A nanobody against 30S ribosomal protein S25

The target was 30S ribosomal protein S25 from the TACK group.

Target sequence: MSEKQKEKIVRSVEVTQEMLNEMKKALKRAKVVTPQSIAESYGIKVSVAKRILRELEKEGVVIYVNGNSKLKIYKGVES

Starting nanobody, numbered sequentially along the chain: QVQLVESGGGSVQAGGSLRLSCAASGNTSSIKAMGWFRQGPGKEREGVASISLISGTAYYTDSVKGRFTISQDNAKNTIYLQMNSLKPEDTAMYFCAGAKIVSFGRLEVDAYDYWGRGTQVTVSS

Every structure and every verdict on binding here is a prediction from a modeled interface, not a measurement.

Design 1. K100R, in CDR3, left the predicted stability of the complex essentially unchanged. The lysine had only grazed target E40, and the arginine grazed target E40 and S41, while binder I101 gained packing against target G43. Exchanging one long cation for another at so peripheral a position apparently mattered little, and the starting nanobody remained the incumbent.

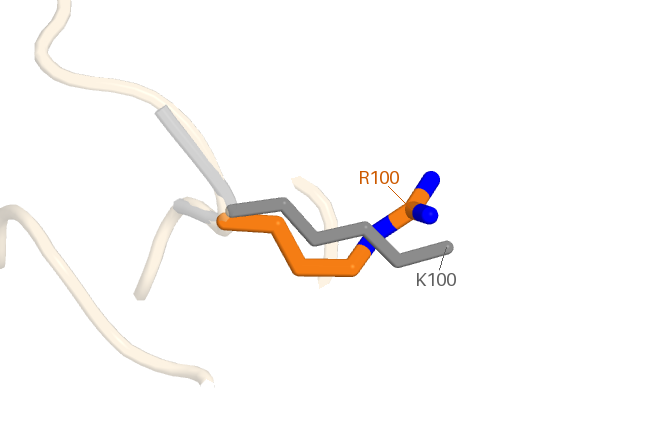
K100R, with no target residue near enough to draw; close-ups show the old side chain in gray, the new in orange and target residues in blue. The close-ups each come from a single predicted structure, whose polar contacts are dashed; only those that persist from model to model count as bonds in the text.

Design 2. The CDR1 substitution K32L underperformed the incumbent in silico. The lysine had packed against target S41, whereas the leucine variant could not be placed reliably on the target. A branched hydrocarbon may have been a poorer neighbor for that small polar residue than a flexible lysine.

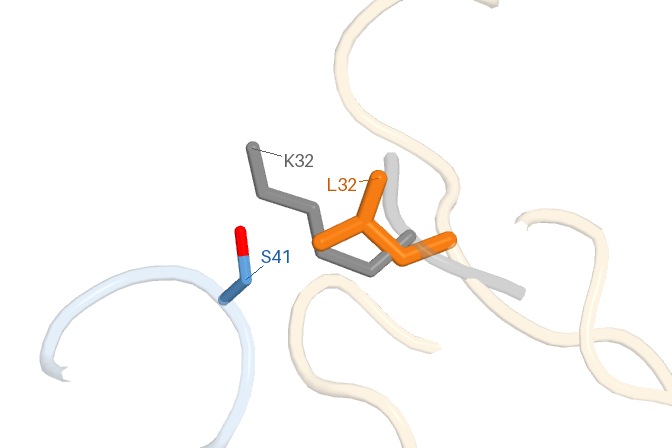
K32L beside target S41.

Design 3. T57P, in CDR2, was predicted to destabilize the complex. The threonine had formed a hydrogen bond with target K25, and with proline no dependable binding mode emerged. Proline removes both the hydroxyl and the backbone NH and restricts the main chain, so it may have distorted the loop.

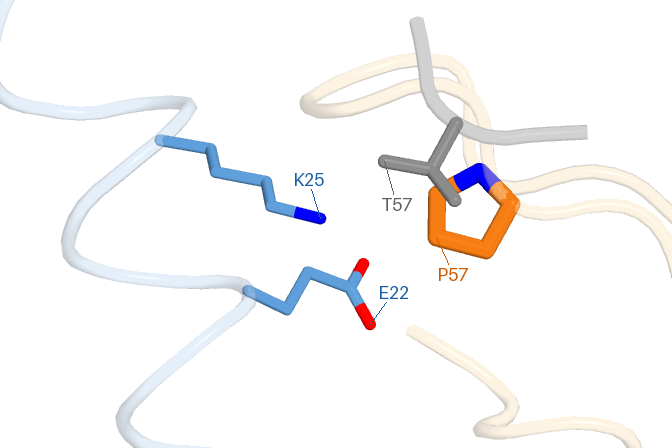
T57P with target E22 and K25.

Design 4. With S52E in CDR2, the nanobody was less likely to bind, by the model. The serine had been hydrogen-bonded to target E22, and the variant's position on the target was uncertain. The probable cause was that a compact donor gave way to a longer, negatively charged side chain facing another carboxylate.

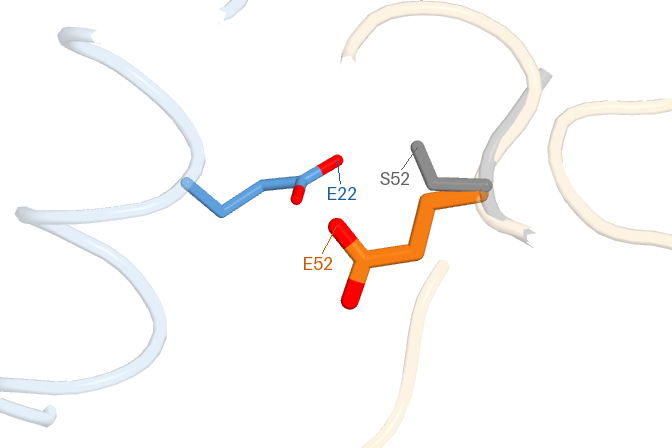
S52E, laid onto the incumbent's pose, with target E22.

Design 5. Y59F, also in CDR2, performed about as well as the incumbent in silico and was not retained. The tyrosine had made glancing contact with target E22, and the phenylalanine made no lasting contact. In this background the phenolic hydroxyl seemed to contribute little.

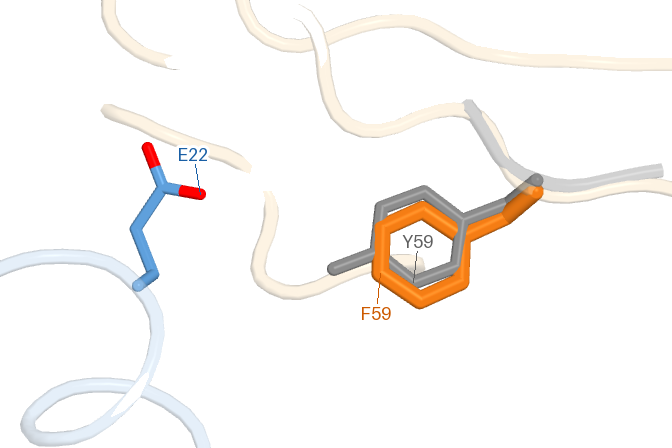
Y59F near target E22.

Design 6. The CDR3 substitution V102L was expected to give a weaker binder. The valine had rested against target Y42 while its backbone formed a hydrogen bond with the backbone of target S41. No well-defined complex was obtained with leucine, which suggested that the short, β-branched shape of valine mattered as well as its hydrophobicity.

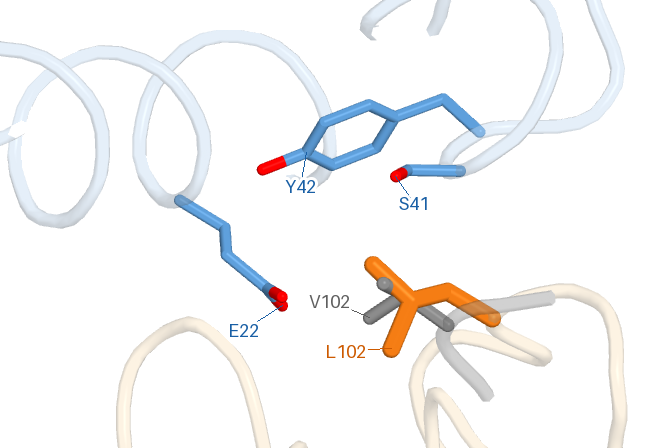
V102L with target E22, S41 and Y42.

Design 7. S55D, in CDR2, underperformed in silico. The serine had formed a hydrogen bond with target E22 and lain against target K25 and A26, on the face of a helix. The aspartate variant found no convincing fit. Its added bulk and repulsion from target E22 probably outweighed any attraction to the nearby lysine.

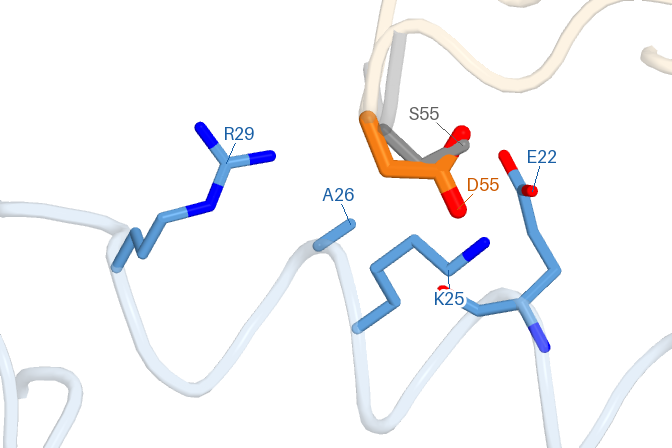
S55D, laid onto the incumbent's pose, with target E22, K25, A26 and R29.

Design 8. A33L, in CDR1, was predicted to stabilize the complex, and this design became the incumbent. Neither alanine nor leucine touched the target consistently, but the CDR3 contacts shifted. Binder I101 gained packing against target S41 and G43, and binder F104 left target E22 and Y42 and met target T16. The larger side chain may have acted indirectly, by changing how CDR3 sat against the body of the nanobody.

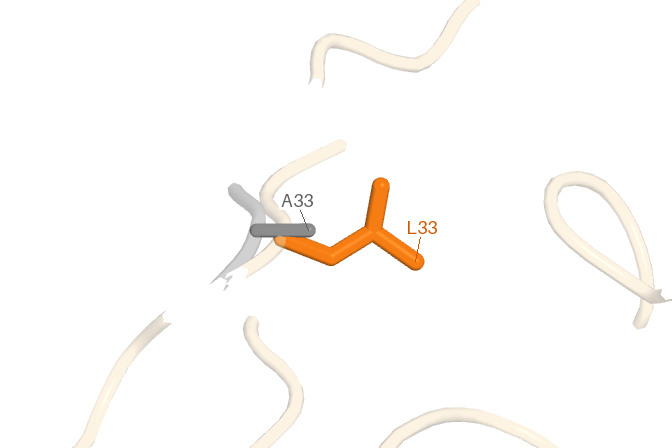
A33L, with no target residue near enough to draw.

Design 9. T57P, now made alongside the retained A33L, was predicted to destabilize the complex severely. In this incumbent the threonine only brushed target E22 and K25, yet proline again left the binding mode unresolved. With no hydrogen bond to the target at stake, the result pointed to a backbone requirement in CDR2.

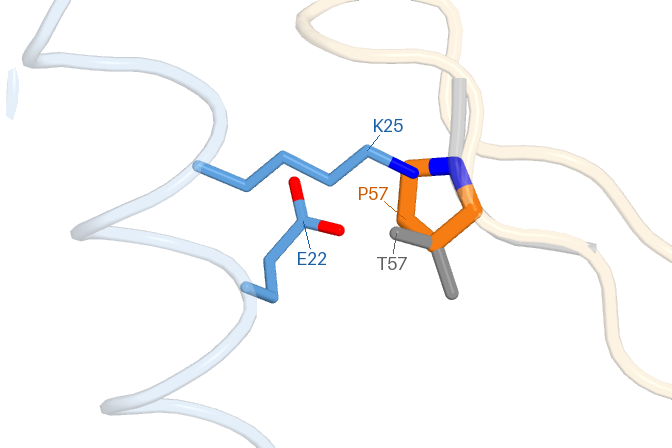
T57P, laid onto the incumbent's pose, with target E22 and K25.

Design 10. The CDR2 pair S55A/T57Y made binding far less likely, by the model. Alanine removed the hydroxyl through which binder S55 bonded to target E22, and tyrosine put a large ring where threonine had skimmed target E22 and K25. The variant had no reliable placement, and either substitution, or both, could have been responsible.

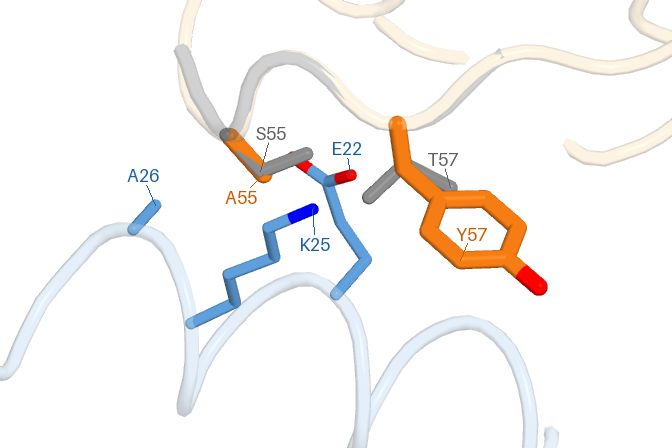
S55A/T57Y, laid onto the incumbent's pose, with target E22, K25 and A26.

Design 11. T57S/F104R, spanning CDR2 and CDR3, outperformed the incumbent in silico, and both substitutions were carried forward. Binder S57 kept the threonine's faint contact with target E22 and K25. Where the phenylalanine had packed against target T16, the arginine lay along target T16 and M19 and formed a hydrogen bond with the backbone of target V13. Binder K32 lost its packing on target S41. Arginine, with an aliphatic stem and a hydrogen-bonding tip, plausibly suited this meeting of loop and helix, but neither substitution was tested alone.

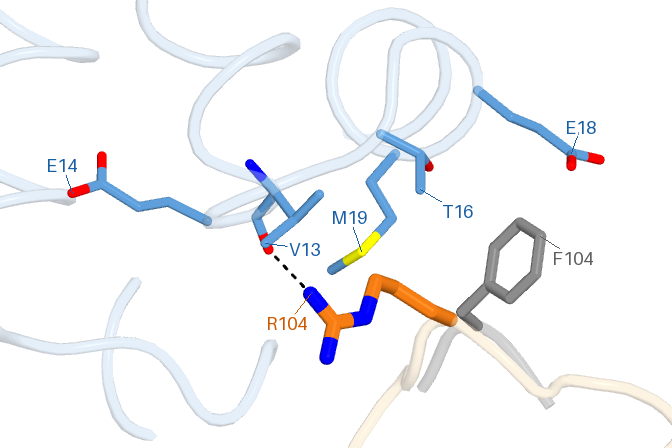
F104R with target V13, E14, T16, E18 and M19.

Design 12. I54L, in CDR2, was expected to give a stronger binder and was kept in the new incumbent. The isoleucine had packed against target A26 and Y42, and the leucine retained only the tyrosine contact. Moving the branch point may have eased the fit against the aromatic ring, although the contacts alone did not explain the gain.

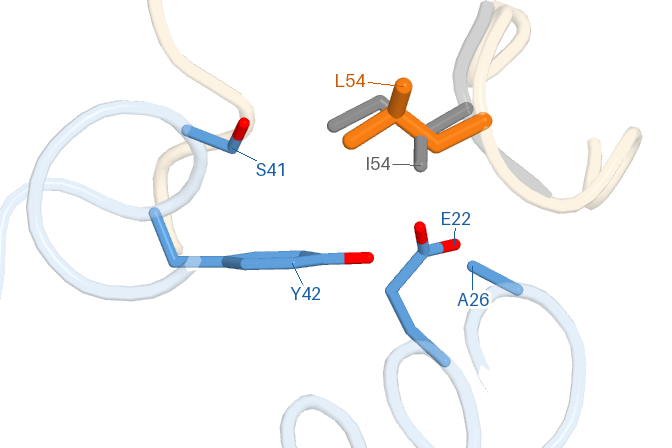
I54L with target E22, A26, S41 and Y42.

Design 13. V102M, in CDR3, was predicted to destabilize the complex. Methionine preserved the valine's packing against target E22 and Y42 and its backbone hydrogen bond with target S41. However, neighboring binder I101 lost its packing on target S41 and G43. Binder K32 returned to target S41 and binder S57 gained a hydrogen bond with target E22, but these apparently did not offset the disturbance that the longer side chain caused in its own loop.

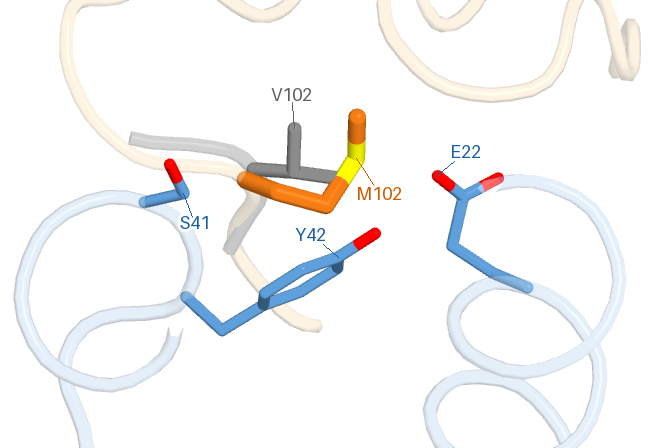
V102M with target E22, S41 and Y42.

Design 14. L54D/Y112M underperformed in silico by a wide margin. Binder L54, in CDR2, had leaned on target Y42, whereas binder Y112, in CDR3, had no persistent target contact. The variant gave no trustworthy complex. Placing a carboxylate at a hydrophobic contact was a likely cause, though an effect of Y112M on the nanobody's own structure could not be excluded.

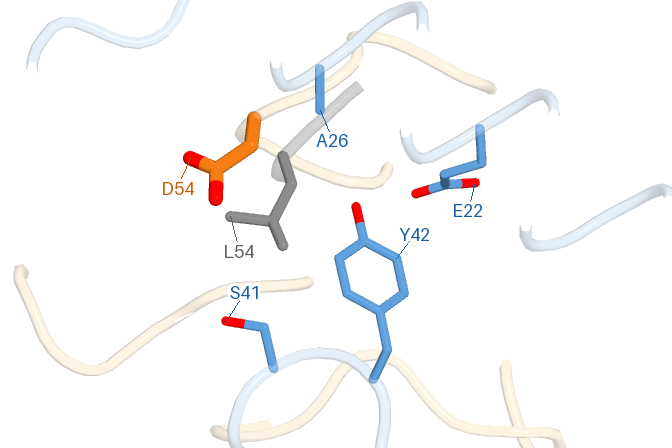
L54D with target E22, A26, S41 and Y42.

Design 15. The design bearing S103L/R104K in CDR3 was expected to be a weaker binder. In the incumbent, binder S103 lightly touched target M19, and binder R104 packed against target T16 and M19. Neither replacement held a steady contact, and at target S41 binder I101 lost its packing while binder K32 regained it. Positive charge at position 104 seemed insufficient by itself, although the adjacent leucine may also have displaced the loop.

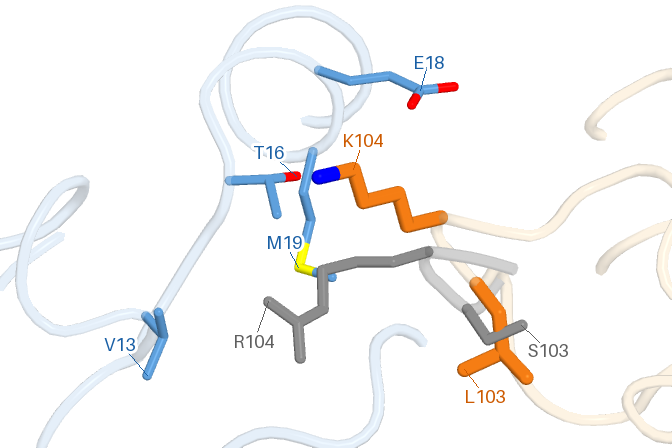
S103L/R104K with target V13, T16, E18 and M19.

Design 16. By the model, S55R in CDR2 left the nanobody much less likely to bind. The serine had bonded to target E22 while tucked against target K25 and A26, and the arginine variant adopted no clear binding mode. Arginine can pair with glutamate, but there was probably no room for it so close to the helix.

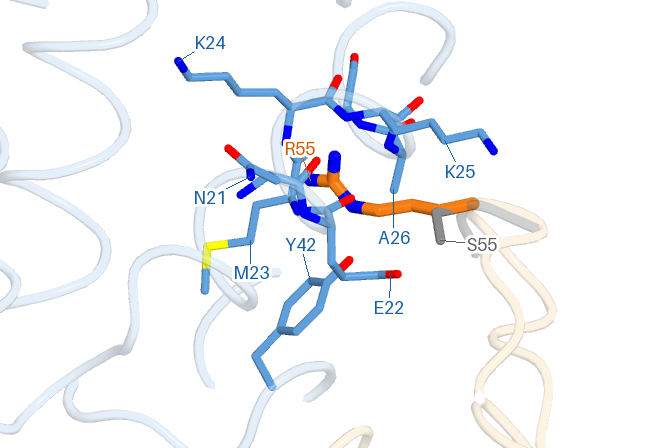
S55R, laid onto the incumbent's pose, with target N21 through L27 and Y42.

Design 17. G56H, in CDR2, made no appreciable difference to predicted binding, and the incumbent stood. The glycine had scarcely reached target K25. The histidine formed a hydrogen bond with target R29, as did the backbone of binder S55, and binder R104 bonded to the backbone of target E14. These added bonds may have done little more than replace bonds to water.

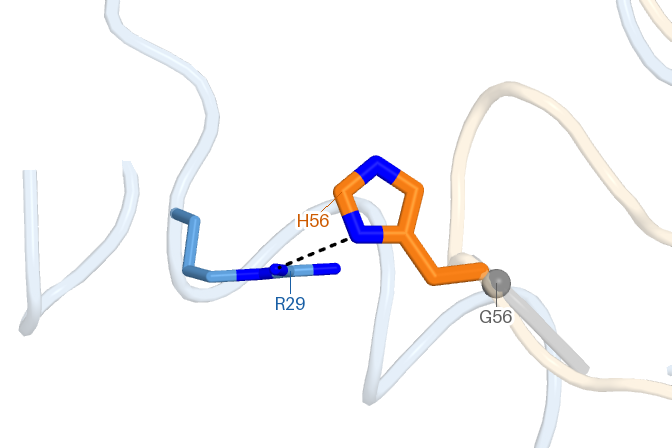
G56H with target R29.

Design 18. S55W was predicted to destabilize the complex greatly. It removed the CDR2 hydroxyl that bonded to target E22 and put an indole where serine had fitted against target K25 and A26. The variant could not be positioned with confidence. Together with the aspartate and arginine results, this suggested a site with space only for a small side chain.

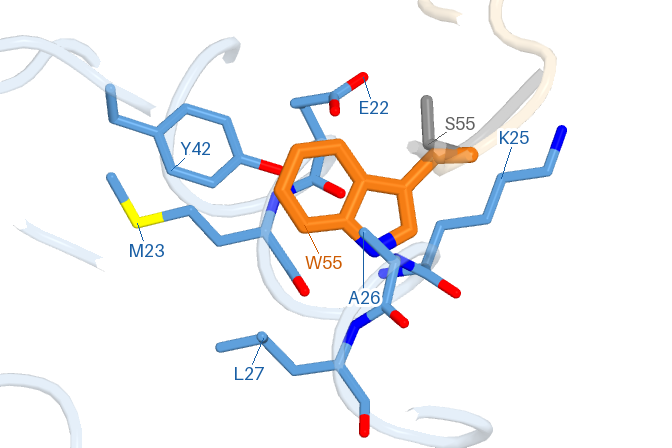
S55W, laid onto the incumbent's pose, with target E22, M23, K25, A26, L27 and Y42.

Design 19. V102F, in CDR3, underperformed the incumbent in silico. Like valine, phenylalanine packed against target E22 and Y42 and kept the backbone hydrogen bond with target S41. Binder K32 regained target S41 and binder S57 bonded to target K25, but binder I101 lost its packing on target S41, and binder R104 on target M19. As with methionine, extra bulk appeared to be accommodated at the expense of neighboring CDR3 contacts.

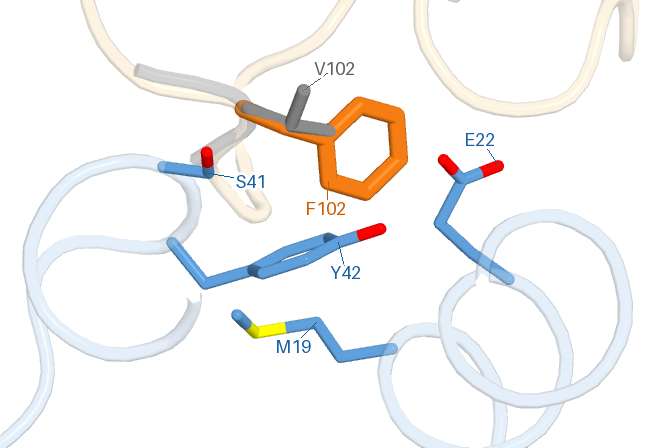
V102F with target M19, E22, S41 and Y42.

The best design overall was design 12, which carried A33L/I54L/T57S/F104R. It was expected to be a far stronger binder than the starting nanobody, and its interface was modeled with moderate confidence.

Final sequence: QVQLVESGGGSVQAGGSLRLSCAASGNTSSIKLMGWFRQGPGKEREGVASISLLSGSAYYTDSVKGRFTISQDNAKNTIYLQMNSLKPEDTAMYFCAGAKIVSRGRLEVDAYDYWGRGTQVTVSS

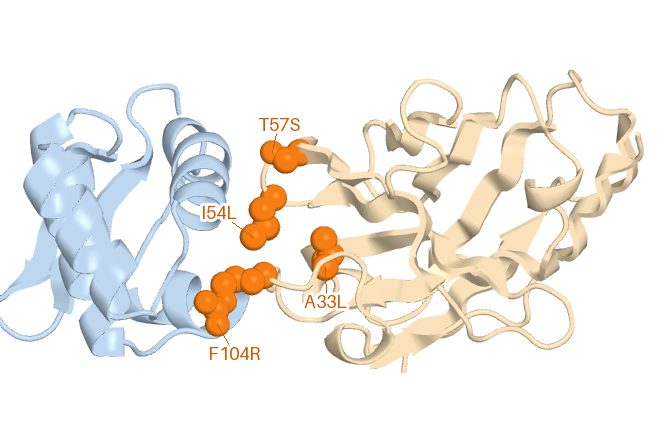
The whole final complex, with the target in pale blue, the binder in pale orange and the side chains that differ from the start as orange spheres.

The predictions favored a binder that met target E22 with small hydrogen-bond donors and target Y42 with aliphatic side chains. Binder S52 and S55 supplied the donors, with S55 also fitting against target K25 and A26. Binder L54, I101 and V102 covered the tyrosine, and V102 paired its backbone with that of target S41. Leucine was preferred to isoleucine at position 54, and valine to every larger residue tried at 102. Leucine was also favored at position 33, despite making no steady target contact, and arginine at 104, introduced together with serine at 57, lay along target T16 and M19.

The final model also held a salt bridge from binder R106 to target E22, which was never probed, and a hydrogen bond and packing from binder Y59 to target E18, although Y59F had been neutral in the starting nanobody. The predictions argued against acidic residues at binder positions 52 and 55, and probably 54, as well as bulk at 55 or 102, proline at 57, leucine at 32 and the S103L/R104K pair. On this target they rewarded a close fit of size and polarity at the central positions more than extra hydrogen bonds at the rim.